Designing a minibinder against Deferribacter CheW

The target was CheW from Deferribacter, a coupling protein in bacterial chemotaxis. Its site centered on an exposed strand and the adjoining helix and loops, mixing hydrophobic, acidic and basic side chains.

Target sequence: MALKQFVVFSLLNEKYAIDIMKVDEIIRMMEITTIPKAEYFIEGIINLRGKVIPVIDLKKKFGLEPKEYDKYTRIMVVNIRDKKIGFIVDEVDEVMRIDEDDIDSTSTFTSNINDNFIIGVAKTEKGLIVIIDIEKVVSDEETAGLDIY

Starting 74-residue binder: EIILDKKTIILKEGKNRAQADMKDPEGEPVGSVQLRIEDGKYYLAEADEDNNETRKEISKEEFKKLFDEFKKLQ

Computed backbone of the complex, before any changes:
């Protein structure tokens, strides 16, 4: 039985989590420079201490309703295939230890969203949390396209 | 009074990096704090609620002390 640490975040009213080992840092919203003709889920780029990082709206990537940014909105800076990518989320709730044995990995989470990035659902004392493999959220082709920006 | 939000602590021991959110007495987020190394120098960085960051160079000894405090709080 192994406890792993997860960063728990919110999109609208639902809880999601990703492996903390994938997360470099979590920052507050900062000015995003838009890129003409970028894919619909790409908000633009940010300058994080001299590094240019592409930023993706995770709700748009998941096909969820938009929400205006507020003081709770965060950018999770994540490492994917040796690239730093920022993911906009509605709030980062906490770092939580979740027992992998408590993750229900059934394939019944189906078809209405592309769910190849969903590892499963964890039942926790804080409720249900959807566990995401963040590396699968952005395809190899999409990752290569970010290098052009 | 501004306090560190312990449940938000992210600690990357192998990269000598730690961070946490700061909150007011009502639990509202008001900023963040980060320990990091840049160009071989040790920093304590603080950002306010508008993401205006200031950083202060600190000694390696103070950095290690603060890093250990983050570990204890987690």
């Amino acid at each position: 039985m192994a406890l792993k640490q997860f960063v728990v975040f919110s999109l609208l009213n639902e809880k999601y989590a990703i492996d903390i080992m994938k997360v470099d840092e979590i920052i507050r919203m900062m000015e995003i420079t838009t890129i003409p003709k970028a894919e619909y889920f790409i908000e633009g780029i940010i300058n994080l201490r001299g590094k240019v990082i592409p930023v993706i709206d995770l709700k748009k990537k998941f096909g969820l309703e938009p929400k205006e940014y507020d003081k709770y909105t965060r950018i999770m800076v994540v490492n994917i295939r040796d690239k730093k990518i920022g993911f906009i989320v509605d709030e980062v709730d906490e770092v939580m230890r979740i027992d992998e044995d408590d993750i229900d990995s059934t394939s019944t989470f189906t078809s209405n969203i592309n769910d190849n990035f969903i590892i499963g659902v964890a039942k926790t004392e804080k409720g249900l949390i959807v566990i995401i493999d963040i590396e699968k959220v952005v395809s190899d082709e999409e990752t290569a396209g970010l290098d052009i920006y | 009074e501004i306090i560190l939000d312990k449940k938000t602590i992210i600690l990357k021991e192998g990269k000598n990096r730690a961070q946490a959110d700061m909150k007011d007495p009502e639990g509202e987020p008001v900023g963040s704090v980060q320990l990091r190394i840049e160009d071989g120098k040790y920093y304590l960085a603080e950002a306010d609620e508008d993401n205006n960051e200031t950083r202060k160079e600190i000694s390696k000894e103070e950095f290690k002390k603060l890093f250990d405090e983050f570990k204890k709080l987690q």

Nothing was assayed: all structures and effects on binding were model predictions. Every substitution was in the binder, and each mutant was built on and compared with the baseline, the best design so far.

1. The first mutant combined E28D and E49D. Binder E28 had a salt bridge to target K71 and a hydrogen bond to target Y72; binder E49 grazed target R28. The pair seemed not to matter for predicted binding, and the baseline stayed. D28 preserved the old contacts, so that position apparently tolerated a shorter acid. New salt bridges from binder D49 and D21 to target R28 brought no evident benefit.

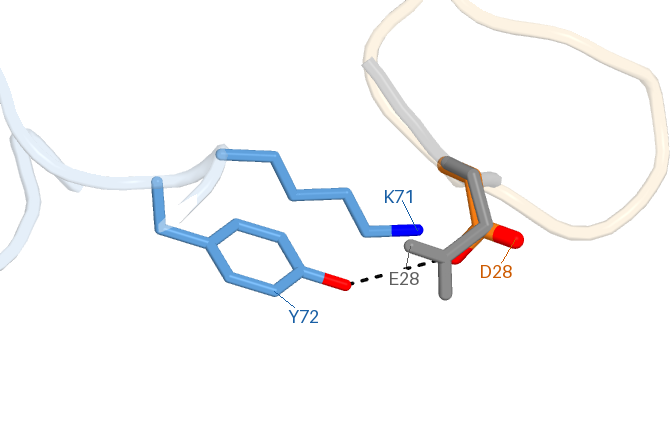
E28D beside target K71 and Y72, with the old side chain gray, the new one orange and target residues blue. Here and below, any dashes link polar atoms that lie close in one sampled model; some don't hold up in repeat predictions, and the text doesn't count them.

2. V30D and R36D replaced a valine brushing target R28 and an arginine lying against target R49 despite their like charges. The mutant was predicted to be strongly affinity-reducing. D30 made no lasting contact and D36 scarcely reached R49. Placing acids near arginines was apparently not enough to pair them.

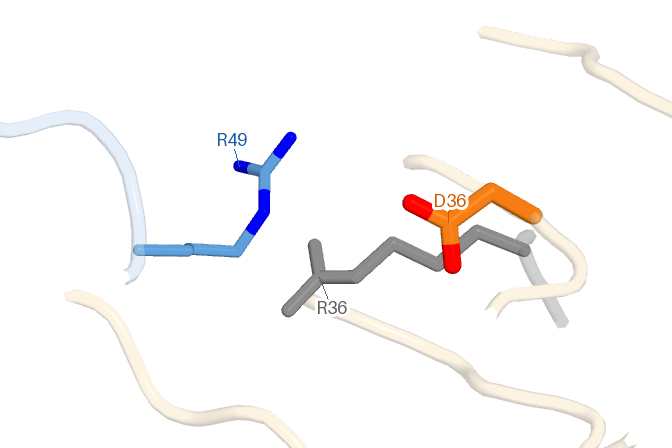
R36D with target R49.

3. K12N and Q19N shortened side chains that hydrogen-bonded to the target backbone: K12 at I20, M21 and V23, and Q19 at I26. Together they weakened the modelled interaction. N12 retained only the V23 bond, while N19 rested against target E25 without bonding to I26. Asparagine probably lacked the reach.

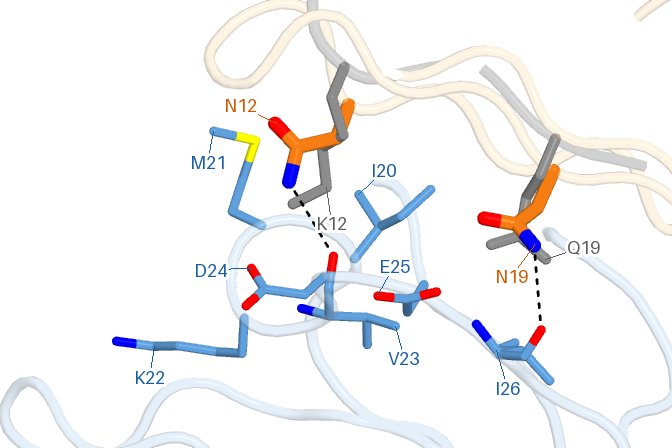
K12N and Q19N along target residues I20 to I26.

4. E28R and E38R reversed the charges of the glutamate bonded to target K71 and Y72 and another near target R49. Predicted affinity decreased. Binder R28 only skimmed K71 and R38 found no steady partner, plausibly because each now faced a like charge.

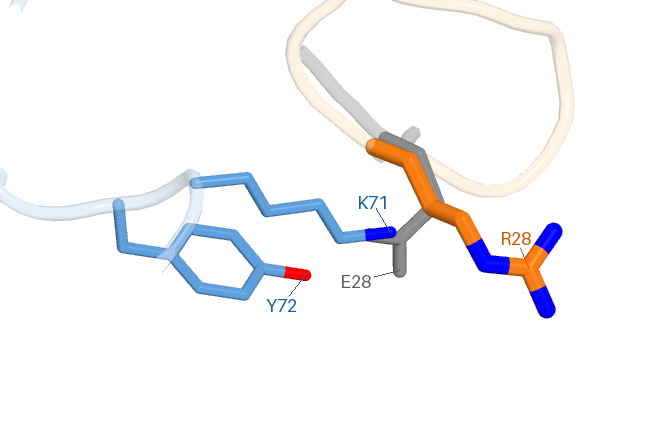
E28R with target K71 and Y72.

5. R36T and E49P changed the arginine resting on target R49 and the glutamate grazing target R28. They seemed to hurt predicted binding badly. T36 lost touch with the target, P49 remained marginal, and binder K15 lost its salt bridge to target D24. Lost packing or a proline-constrained loop could have been responsible.

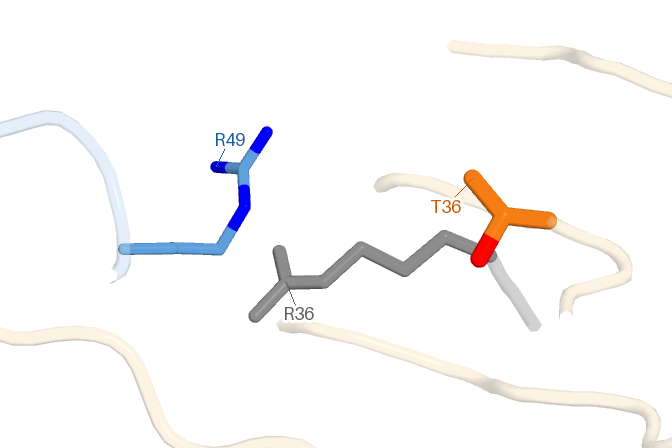
R36T with target R49.

6. K15Q and R17F replaced residues salt-bridged to target D24 and E25, respectively; R17 also lay near target R49. The mutant was predicted to be affinity-enhancing and became the baseline. Q15 had no steady contact, while F17 lay against E25. Aromatic packing and less repulsion from R49 may have outweighed the exposed salt bridges, though neither substitution was tested alone.

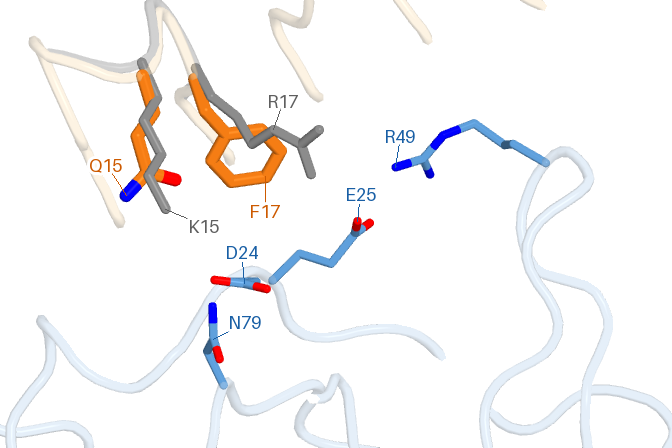
K15Q and R17F with target D24, E25, R49 and N79.

7. P29D replaced a loop proline that leaned on target Y72. It strengthened the modelled interaction and was carried forward. D29 formed salt bridges with target R28 and R74, although binder E28 lost its hydrogen bond to Y72. A carboxylate shared between neighboring arginines likely suited this basic patch.

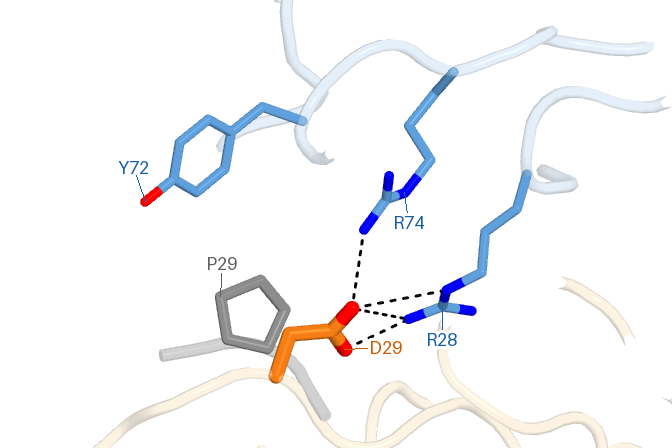
P29D with target R28, Y72 and R74.

8. Q19K changed the glutamine that packed against target I26 and hydrogen-bonded to its backbone. Predicted affinity fell sharply. The complex could not be placed reliably, leaving the new contacts unknown. Unlike glutamine, lysine cannot accept a hydrogen bond, and its charge may have been costly beside a hydrophobic residue.

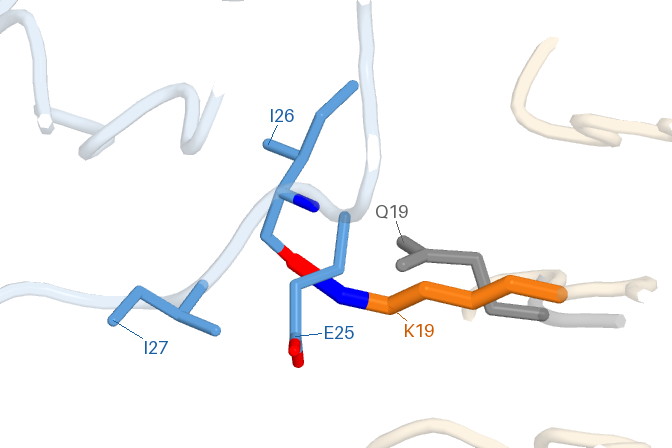
Q19K with target E25, I26 and I27.

9. K7F and I9M altered a lysine that lay along target E94, with a backbone hydrogen bond to target V95, and an isoleucine just brushing V95. The pair seemed very harmful to predicted binding. F7 kept the backbone bond but left E94, and M9 added little. Binder Q19 also lost its packing on target I26, and binder E38 its salt bridge to target R49, suggesting a wider shift.

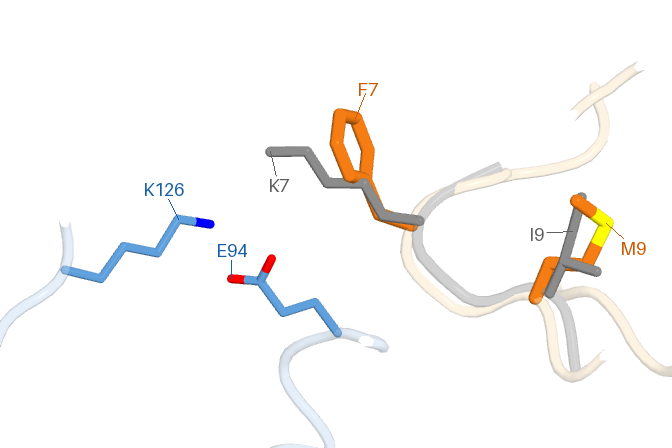
K7F and I9M with target E94 and K126.

10. Q15K and F17R restored the original residues, replacing a glutamine barely reaching target D24 and the phenylalanine on target E25. The reversal was predicted to be affinity-reducing. The salt bridges to D24 and E25 returned, but so did R17's closeness to target R49, supporting the idea that these ion pairs came at a price.

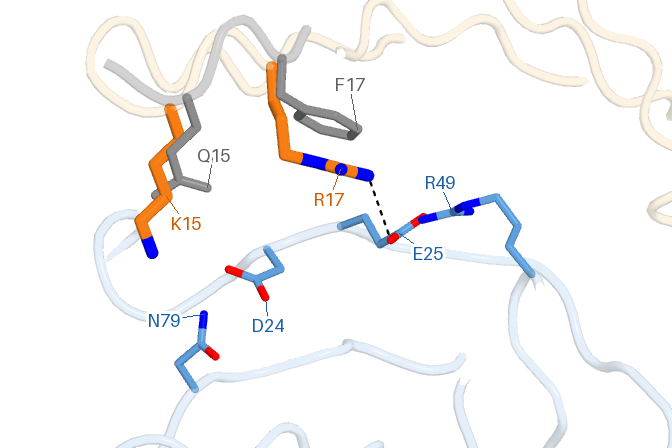
Q15K and F17R with target D24, E25, R49 and N79.

11. T8W and D29E enlarged a threonine grazing target D93 and V95 and the aspartate bridging target R28 and R74. They greatly weakened the modelled interaction. W8 contacted target I26, V92, E94 and V95, and E29 kept the bridges. However, binder K7 and Q19 lost packing and binder E38 lost its salt bridge, so the bulky ring may have displaced better contacts.

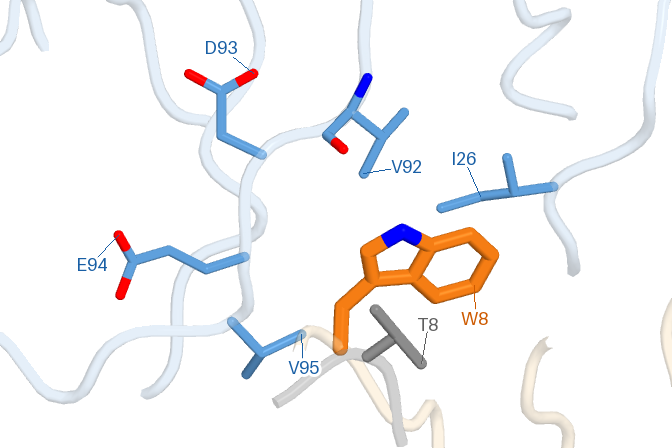
T8W with target I26 and V92 to V95.

12. F17N and G31E replaced the ring on target E25 and a glycine whose backbone hydrogen-bonded to target R28. Predicted affinity dropped steeply. N17 made no stable contact, E31 hardly touched R28, and binder D21 lost its salt bridge to that arginine. Asparagine may have been too small, or position 31 too tight for a side chain.

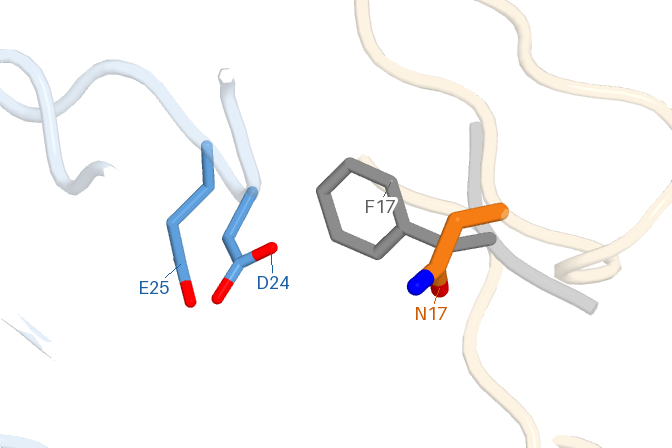
F17N with target D24 and E25.

13. I9S and Q74D changed residues in only glancing contact with target V95 and Q5, respectively. They seemed to hurt predicted binding. S9 still brushed V95 and D74 had no steady partner; such small contact differences did not explain the result.

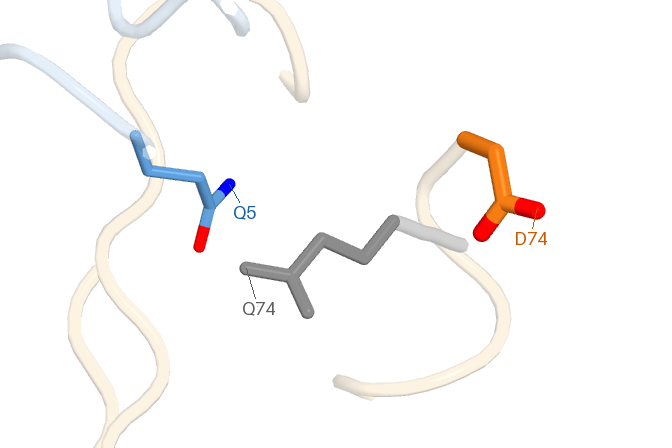
Q74D with target Q5.

14. F17T and R36W replaced the residues resting on target E25 and R49, respectively. The mutant was predicted to be strongly affinity-reducing. W36 still packed against R49, but T17 lost contact, and binder R55 now lay near R49's like charge. Losing the phenylalanine may again have mattered, though tryptophan could have shared the blame.

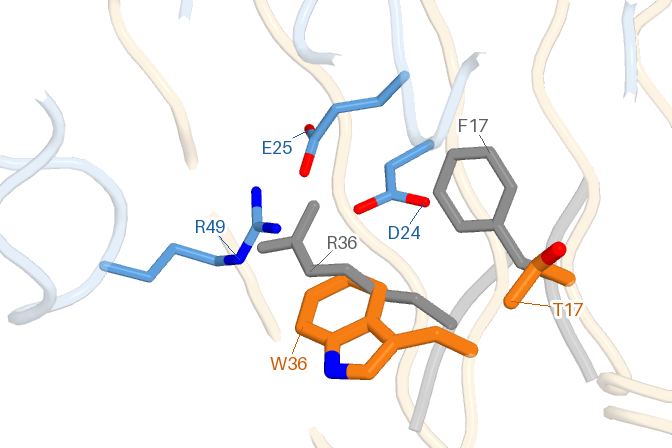
F17T and R36W with target D24, E25 and R49.

15. D21W and E38R removed acids salt-bridged to target R28 and R49, respectively. They severely weakened the modelled interaction. W21 spread over target I26, I27, R28 and R74, while binder Q19 lost its packing on I26 and R38 faced R49. The added surface apparently could not repay the lost charge pairing.

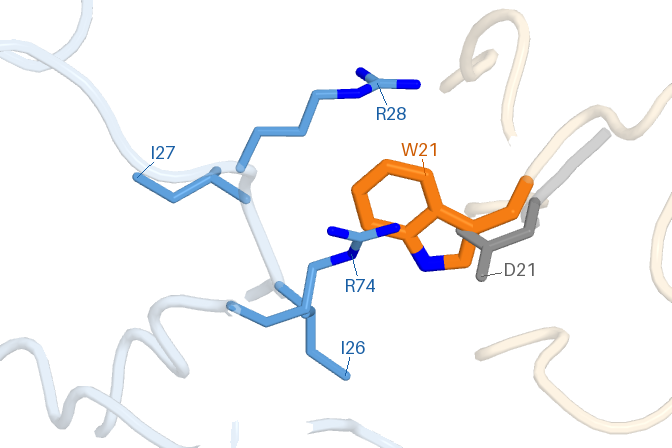
D21W with target I26, I27, R28 and R74.

16. T8S and N51Q changed the threonine grazing target D93 and V95 and an asparagine lying against target R28. Predicted affinity increased, making this the baseline. S8 made little contact, whereas Q51 packed against target I27 and R28 and hydrogen-bonded to the R28 backbone. Binder E53 also gained a salt bridge to target R49. Glutamine's extra reach was a plausible cause, but was not isolated.

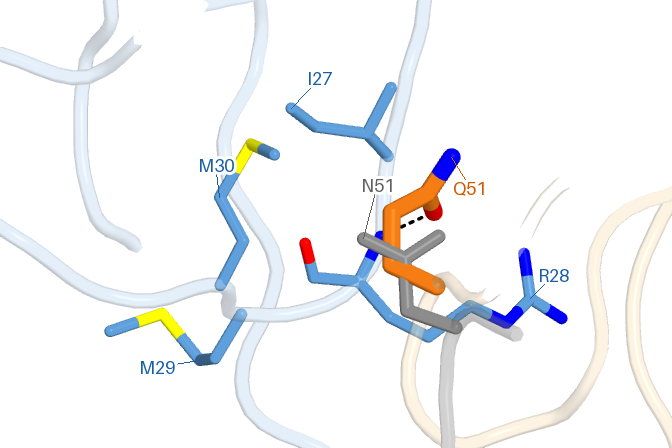
N51Q with target I27, R28, M29 and M30.

17. D29G and R36Y replaced the aspartate bridging target R28 and R74 and the arginine against target R49. They seemed to hurt predicted binding greatly. Y36 kept the packing, but G29 only skimmed R28, and the salt bridges from binder D21 and E38 also vanished. A weakened charge network was a likely contributor.

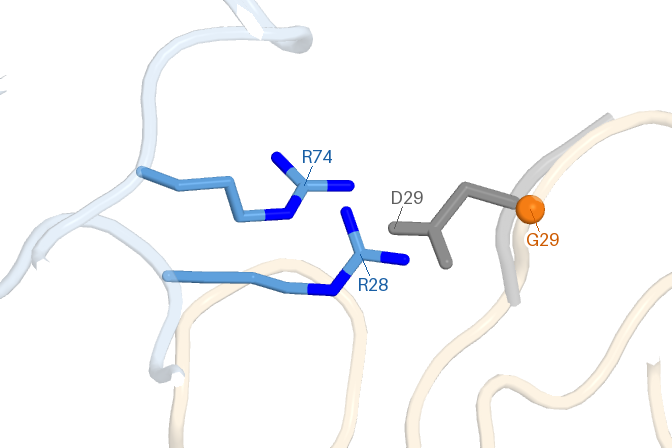
D29G with target R28 and R74.

18. Q19K, now on the updated baseline, replaced the glutamine still bonded to and packed against target I26. It was again predicted to be strongly affinity-reducing. No trustworthy binding arrangement emerged, suggesting that the intervening substitutions had not eased the dependence on glutamine.

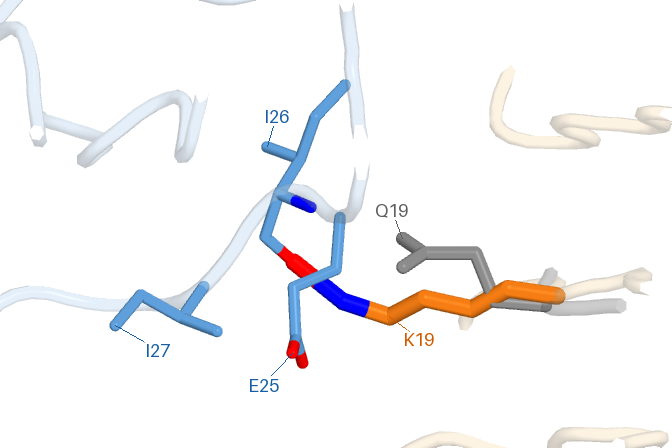
Q19K beside target E25, I26 and I27.

The best design was mutant 16, carrying T8S, K15Q, R17F, P29D and N51Q. Its predicted binding was far better than the starting binder's, and its interface was modelled with confidence.

Final binder: EIILDKKSIILKEGQNFAQADMKDPEGEDVGSVQLRIEDGKYYLAEADEDQNETRKEISKEEFKKLFDEFKKLQ

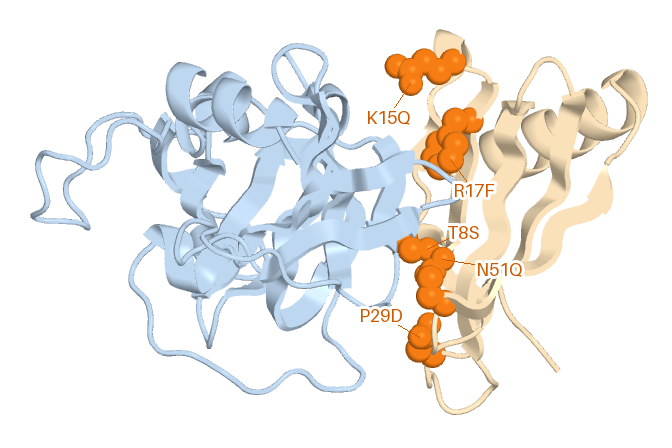
The final complex, with the target pale blue, the binder pale orange and side chains differing from the start as orange spheres.

Against this target, the predictions favored side chains long enough to hydrogen-bond to exposed backbone: binder K12 at target I20, M21 and V23, binder Q19 at target I26, and binder Q51 at target R28. Hydrophobic packing came from binder I10 on target I20 and I26 and binder F17 on target E25, while binder K7 held the edge at target E94 and V95.

The target's basic residues favored well-placed acids: binder D29 at R28 and R74, binder D21 at R28, binder E28 or D28 at K71, and binder E38 and E53 at R49. The clearest individual results were for aspartate at binder position 29 and against lysine at 19.

Paired substitutions argued more tentatively against charge reversal at binder positions 28 and 38, small polar residues at 17, bulky rings at 7, 8 and 21, and a side chain at 31. Every mutant replacing binder R36 also lost predicted affinity, so the predictions favored keeping it despite its like-charged neighbor, target R49.